Q: The target is a type II toxin-antitoxin system RelE/ParE family toxin from Campylobacterales, possibly a single domain of it: MTDYVLEFHPSALKELKKLDNQIQNFVIISIEIFINSYSVEYENEMVKSSKIKKLKGKWQGFFRLRLRNYRVIYEKIDNKLVIHIVRIAHRKEVY

The starting nanobody, numbered sequentially, is: EVQLVESGGGVVQPGGSLRLSCVASRITSRRLLMAWYRQTPGNQRDWLATINLLDTTDYADSVKGRFTVSRDNAKNTVYLQMNSLRPEDTALYYCRDEVRQYWGQGTLVTVSS

Predicted complex (target, then binder):
Amino acid sequence: MTDYVLEFHPSALKELKKLDNQIQNFVIISIEIFINSYSVEYENEMVKSSKIKKLKGKWQGFFRLRLRNYRVIYEKIDNKLVIHIVRIAHRKEVY
Amino acid sequence: EVQLVESGGGVVQPGGSLRLSCVASRITSRRLLMAWYRQTPGNQRDWLATINLLDTTDYADSVKGRFTVSRDNAKNTVYLQMNSLRPEDTALYYCRDEVRQYWGQGTLVTVSS
């Protein structure tokens, strides 16, 4: 595969399902654009611009992507070139 | 390269039903947001229906209640069930990957006596 594989944790899918239809589609489009552009270099630039945050503590090894008022928590599975989406939440509800 | 292939078009009488299929034959489409459109000669393609990876759907007013979009991930297929067909539904029908903006080649539906 030349591109990263996109996977969703079941809990992230449940969270996405709770959002209004237009917001579901906005988040889906934004995630796929992110995945299609993904590289370690791209991620580092987004960390510098605060679009992505490296998480700490219990969430060590995870990243938080900002999409307007929503936050997407993901991890990388390096040996499989996989981006695994584990949370999708409104900024007020979590984190 | 993405290949979206529509099928299931044909000739049907008014009031009849038809089910269209759209198969993504290559792995470059994740099918996260898929749509159906139709086109009559001399006109732009009109949006009809959308379905996302969570089976959330939306419909144009002109087809709401008569058309149903669905999908079967095991078969990599998106469907458009068309009921209560009318002569004005005669068109070339396309599926589209809305994220990657890929079109199929279209399947013809003719509704006539």

A: All structures and outcomes here are model predictions, not experimental measurements.

Q: The first mutant is T56I. The binder's T56, in CDR2, rests against target N21 and Q24 and hydrogen-bonds to Q24. What happens?

A: The model rates it less likely to bind and cannot place it reliably. Isoleucine lacks threonine's hydroxyl, so it probably forfeits the bond to Q24.

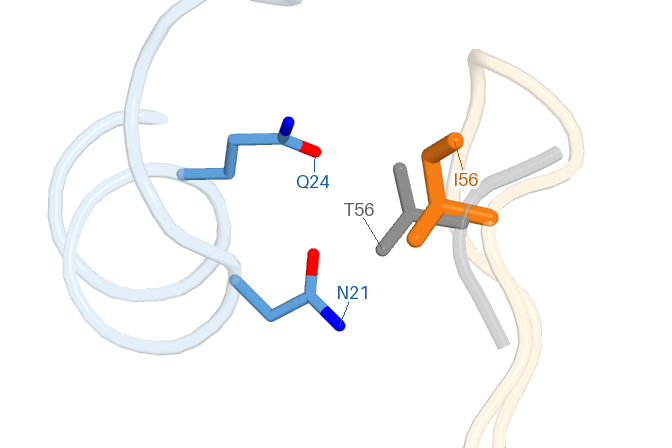
T56I beside target N21 and Q24, with the old side chain gray, the new one orange and target residues blue. Here and below, any dashes link polar atoms that lie close in one sampled model; the description keeps to bonds found in a majority of the models.

Q: What about R30Y/V99N? In CDR1, R30 forms a salt bridge with target E32, hydrogen-bonds to N36 and the Y4 backbone, and lies against L6, E32 and I35. In CDR3, V99 touches target I29 and E32.

A: Binding becomes less likely by the model, with no dependable pose. Losing either the positive charge or valine's nonpolar contact could be responsible.

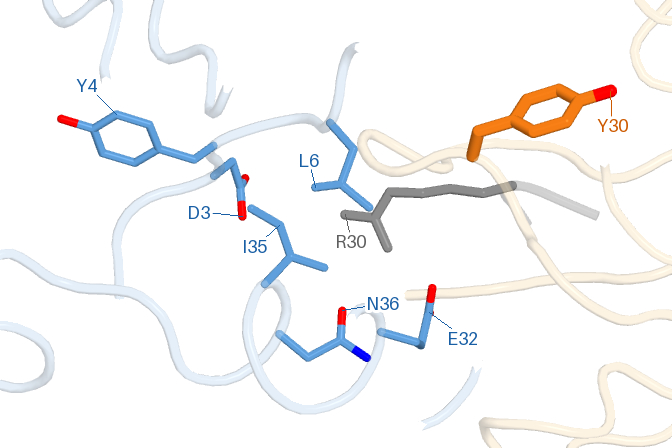
R30Y with target Y4, L6, E32, I35 and N36.

Q: S29F/T56I pairs a change at the binder's S29, which has no consistent target contact, with the same replacement of the threonine bonded to Q24. How does it fare?

A: It is predicted less likely to bind, and its placement is uncertain. T56I does that alone, so little can be learned about S29F.

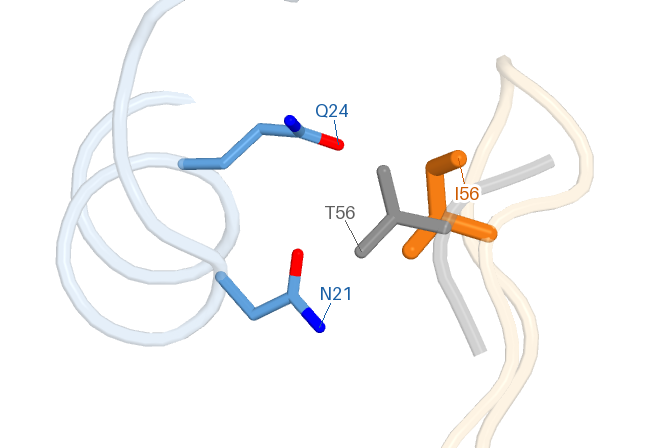
T56I with target N21 and Q24.

Q: L32I alters a CDR1 leucine that sits against target I28 and E32. What is the result?

A: The predicted chance of binding falls, and no clear pose emerges. Isoleucine is equally nonpolar but branches nearer the backbone, suggesting that shape matters here.

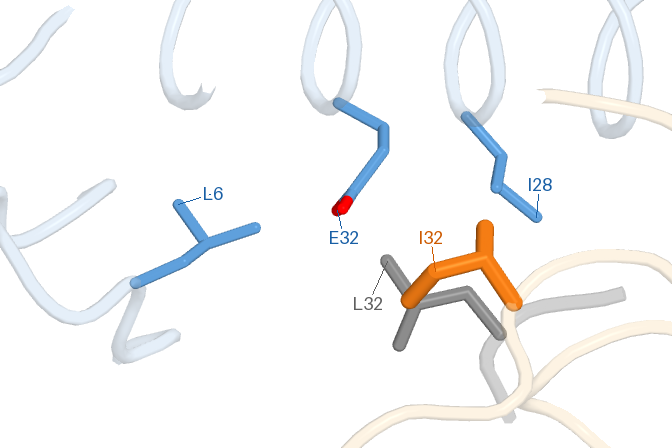
L32I with target L6, I28 and E32.

Q: And N52Y? This CDR2 asparagine hydrogen-bonds to target Q24 and N25 and touches I28.

A: By the model, this mutant is less likely to bind, and its position is unresolved. A bulky ring probably cannot reproduce the small amide's two bonds, so the working design remains the starting sequence.

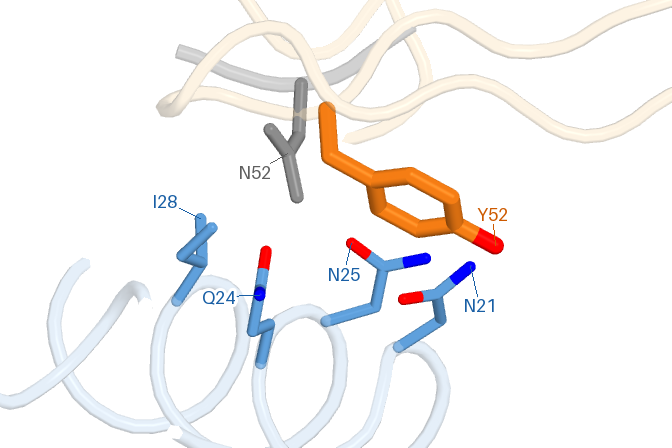
N52Y, overlaid on the earlier design's pose, with target N21, Q24, N25 and I28.

Q: L53N/L54F changes two CDR2 leucines. L53 contacts target F8 and I28, while L54 meets L13, L16 and K17. What follows?

A: The pair is modelled as less likely to bind, without a trustworthy pose. Asparagine may be too polar for this oily patch, or phenylalanine too large; the effects cannot be separated.

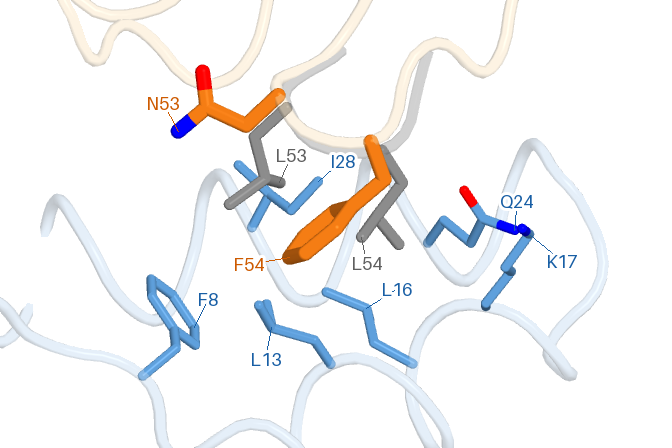
L53N/L54F, overlaid on the earlier design's pose, with target F8, L13, L16, K17, Q24 and I28.

Q: Next is T57N/R100N. In CDR2, T57 only grazes target N21. In CDR3, R100 salt-bridges to target E32 and hydrogen-bonds to N36.

A: The model finds this more likely to bind, and it becomes the working design. N57 has no lasting contact, while N100 hydrogen-bonds to both E32 and N36. A neutral amide may suffice because the binder's R30 already pairs with E32, though either substitution could supply the gain.

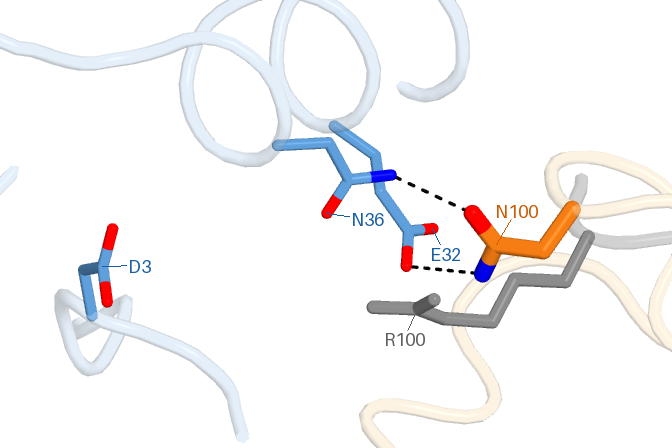
R100N with target D3, E32 and N36.

Q: What does V99I do to the valine resting on target I29 and E32?

A: It makes binding more likely by the model and is carried forward. I99 keeps both contacts and also reaches target I28, although that contact does not persist in later designs. The extra carbon probably fills the space against the helix better.

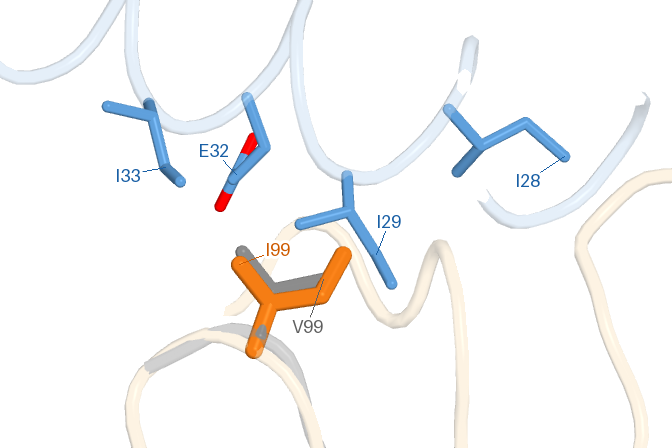
V99I with target I28, I29, E32 and I33.

Q: Now L33I/Q101G. The binder's L33, in CDR1, touches target I29, and its Q101, in CDR3, makes no regular contact.

A: Predicted likelihood of binding rises, so both join the working design. The binder's I33 spans target N25, I28 and I29, while G101 stays out of contact. Broader packing or a freer CDR3 could explain it.

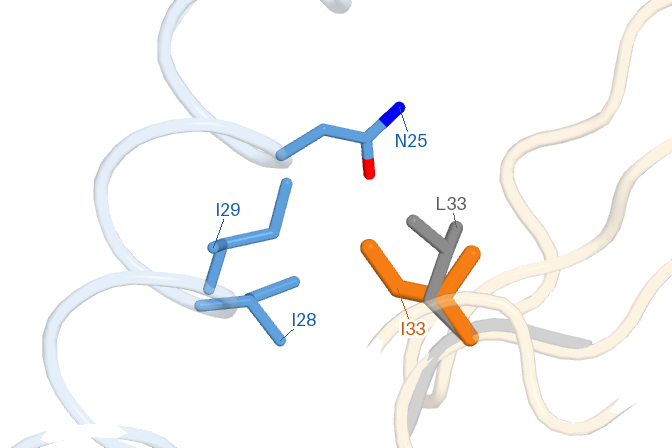
L33I with target N25, I28 and I29.

Q: R30G removes the side chain that pairs with target E32, bonds to N36 and leans on L6 and I35. What is predicted?

A: This mutant is far less likely to bind, and the model finds no convincing placement. Glycine offers no charge, side-chain bonds or packing surface, which points to R30 as an anchor.

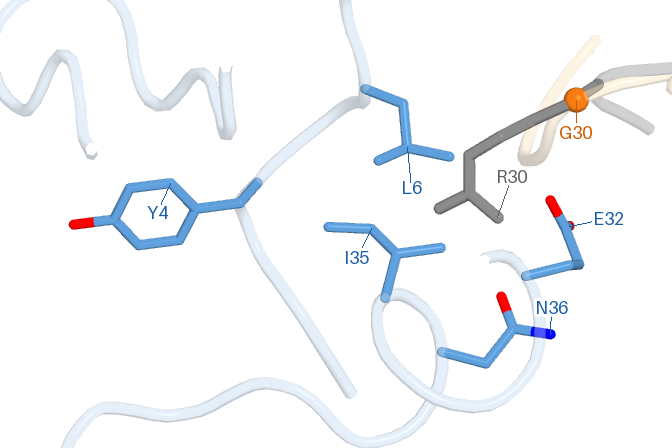
R30G with target Y4, L6, E32, I35 and N36.

Q: R30L/N100T replaces that arginine along with the asparagine bonded to target E32 and N36. How does it compare?

A: Binding is much less likely by the model, and the pose is unreliable. Leucine cannot form the salt bridge, and threonine may be too short for asparagine's bonds, but their shares are unknown.

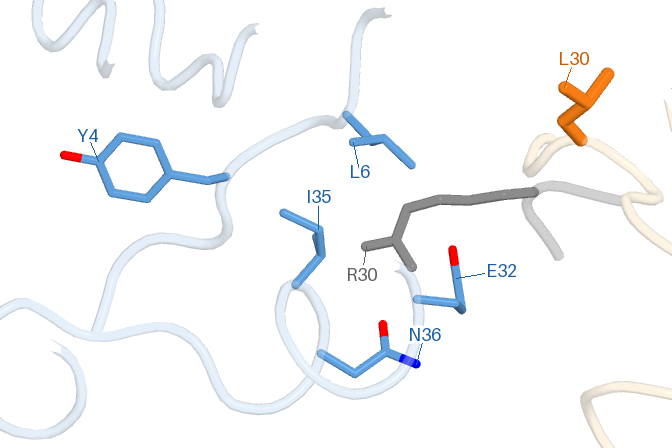
R30L with target Y4, L6, E32, I35 and N36.

Q: R30Q/I99T changes the same arginine and the isoleucine lying against target I29 and E32. What then?

A: The modelled chance of binding drops sharply, with no settled pose. Glutamine can hydrogen-bond but is shorter and uncharged, while threonine shrinks the nonpolar surface at 99. Both may contribute.

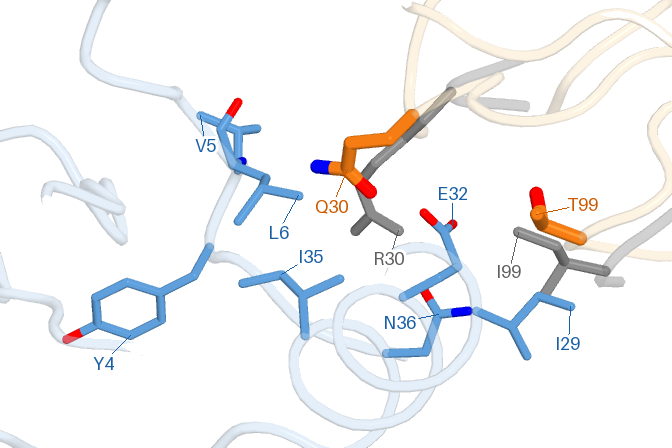
R30Q/I99T with target Y4, L6, I29, E32, I35 and N36.

Q: What about D55G, at a CDR2 aspartate with no stable target contact?

A: It is more likely to bind, by the model, and enters the working design. G55 makes no contact either, and a backbone hydrogen bond between the binder's L54 and target K17 disappears. The contacts do not explain the gain; glycine may ease the loop's turn.

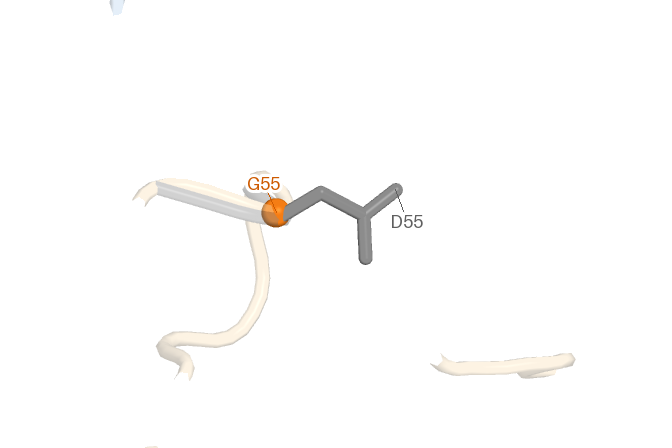
D55G, with no target residue close enough to be drawn.

Q: R30M puts methionine in place of the arginine that engages target Y4, L6, E32, I35 and N36. What comes of it?

A: The model judges it less likely to bind. M30 holds no consistent contact, although the binder's S29 gains a hydrogen bond to the target's L6 backbone and its D97 no longer sits near the like-charged E32. Neither apparently compensates: methionine is long and flexible but lacks arginine's charge and hydrogen-bond donors.

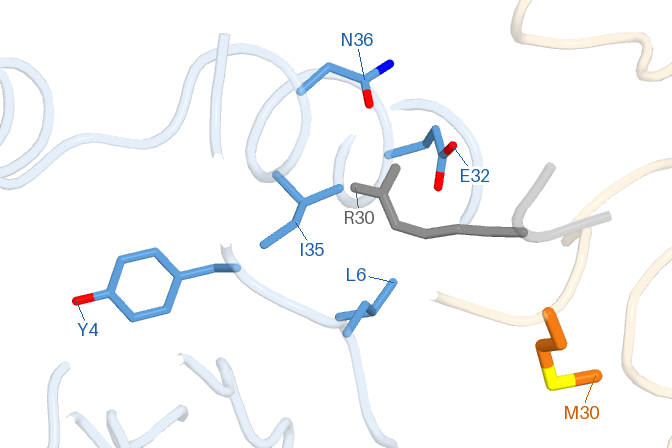
R30M with target Y4, L6, E32, I35 and N36.

Q: I33L restores leucine where the binder's isoleucine touches target N25, I28 and I29. Does it matter?

A: It is about as likely to bind, by the model, and the working design keeps isoleucine. L33 contacts only I29, and the binder's R30 loses its packing against E32. The extra contacts seem to count for little, so the earlier paired gain may owe something to Q101G.

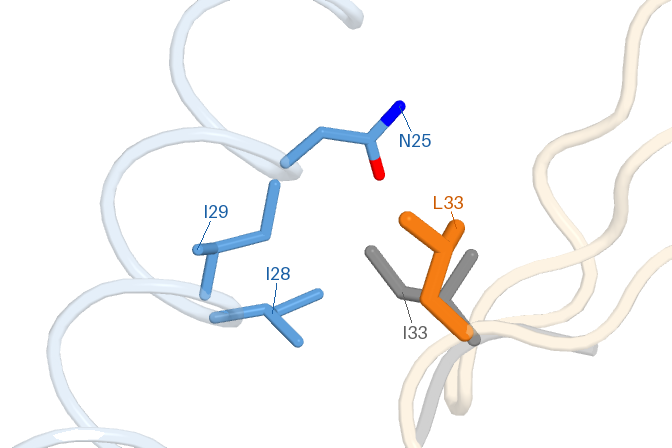
I33L with target N25, I28 and I29.

Q: Consider L32Y/L53I. The binder's L32 meets target I28 and E32, and its L53 meets F8 and I28.

A: These substitutions leave it far less likely to bind in the model, which cannot position it with confidence. Tyrosine may crowd the helix, or isoleucine's branching may fit poorly beside F8. Neither is tested alone.

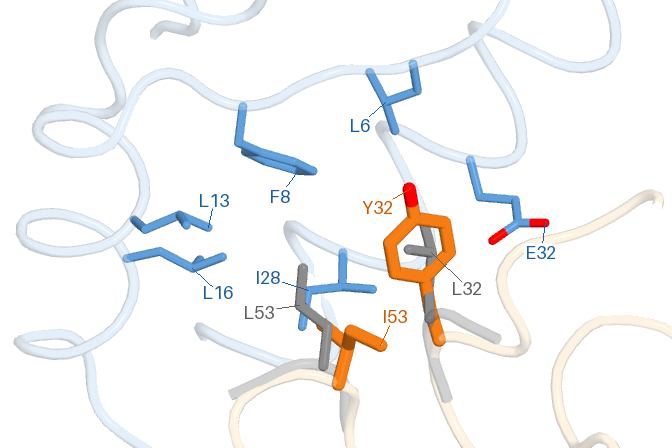
L32Y/L53I with target L6, F8, L13, L16, I28 and E32.

Q: And L54I? That leucine now contacts target L13, L16, K17 and Q24.

A: The predicted likelihood of binding is essentially unchanged, and leucine stays. I54 keeps L16, K17 and Q24 but loses L13, while the binder's R30 stops packing against E32. This site seems to accept either shape of aliphatic side chain.

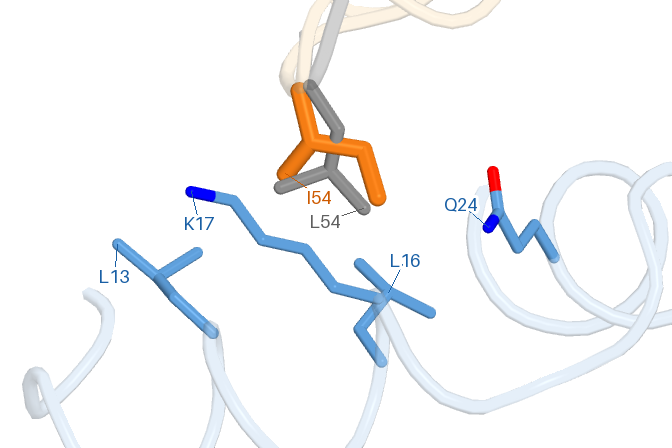
L54I with target L13, L16, K17 and Q24.

Q: L32R puts arginine where the binder's leucine lies against target I28 and E32. What does the model say?

A: Binding is far less likely, and no credible pose appears. Although E32 offers an opposite charge, a long, charged side chain probably suits the space beside I28 poorly. Together with L32I, this suggests a need for leucine's particular shape.

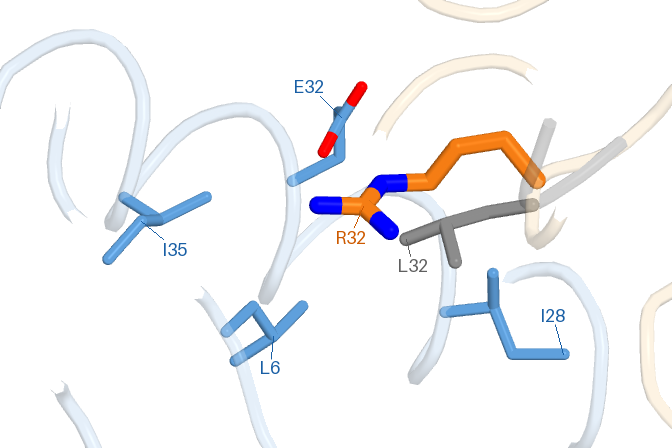
L32R, overlaid on the earlier design's pose, with target L6, I28, E32 and I35.

Q: Which design is best overall?

A: The one carrying L33I/D55G/T57N/V99I/R100N/Q101G. By the model, it is far more likely to bind than the start, and its interface is predicted with confidence.

Its sequence is: EVQLVESGGGVVQPGGSLRLSCVASRITSRRLIMAWYRQTPGNQRDWLATINLLGTNDYADSVKGRFTVSRDNAKNTVYLQMNSLRPEDTALYYCRDEINGYWGQGTLVTVSS

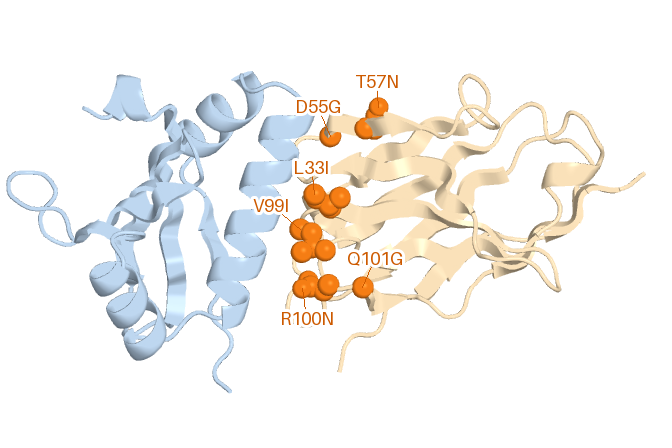
The final complex, with the target pale blue, the binder pale orange and side chains that differ from the start as orange spheres.

Q: What does this target want from a binder?

A: The predictions favor arginine at binder position 30, pairing with target E32, bonding to N36 and the Y4 backbone, and lying along L6 and I35. Every mutant that replaces it is predicted less likely to bind.

They also favor aliphatic side chains around target I28 and I29: leucine at binder position 32, isoleucine at 99, and either at 33. Leucine at 53 covers target F8 and I28, though it is only changed in pairs, and leucine or isoleucine at 54 meets target L16 and K17.

Small polar residues suit the target's polar groups, with the binder's N52 bonding to Q24 and N25, T56 to Q24, and N100 to E32 and N36. Away from the contacts, glycine is favored at binder position 55 and at least tolerated at 101.

The substitutions to avoid, by these predictions, remove the charge at 30, reshape the leucine at 32, or trade the hydrogen-bonding side chains at 52 and 56 for bulkier, less polar ones.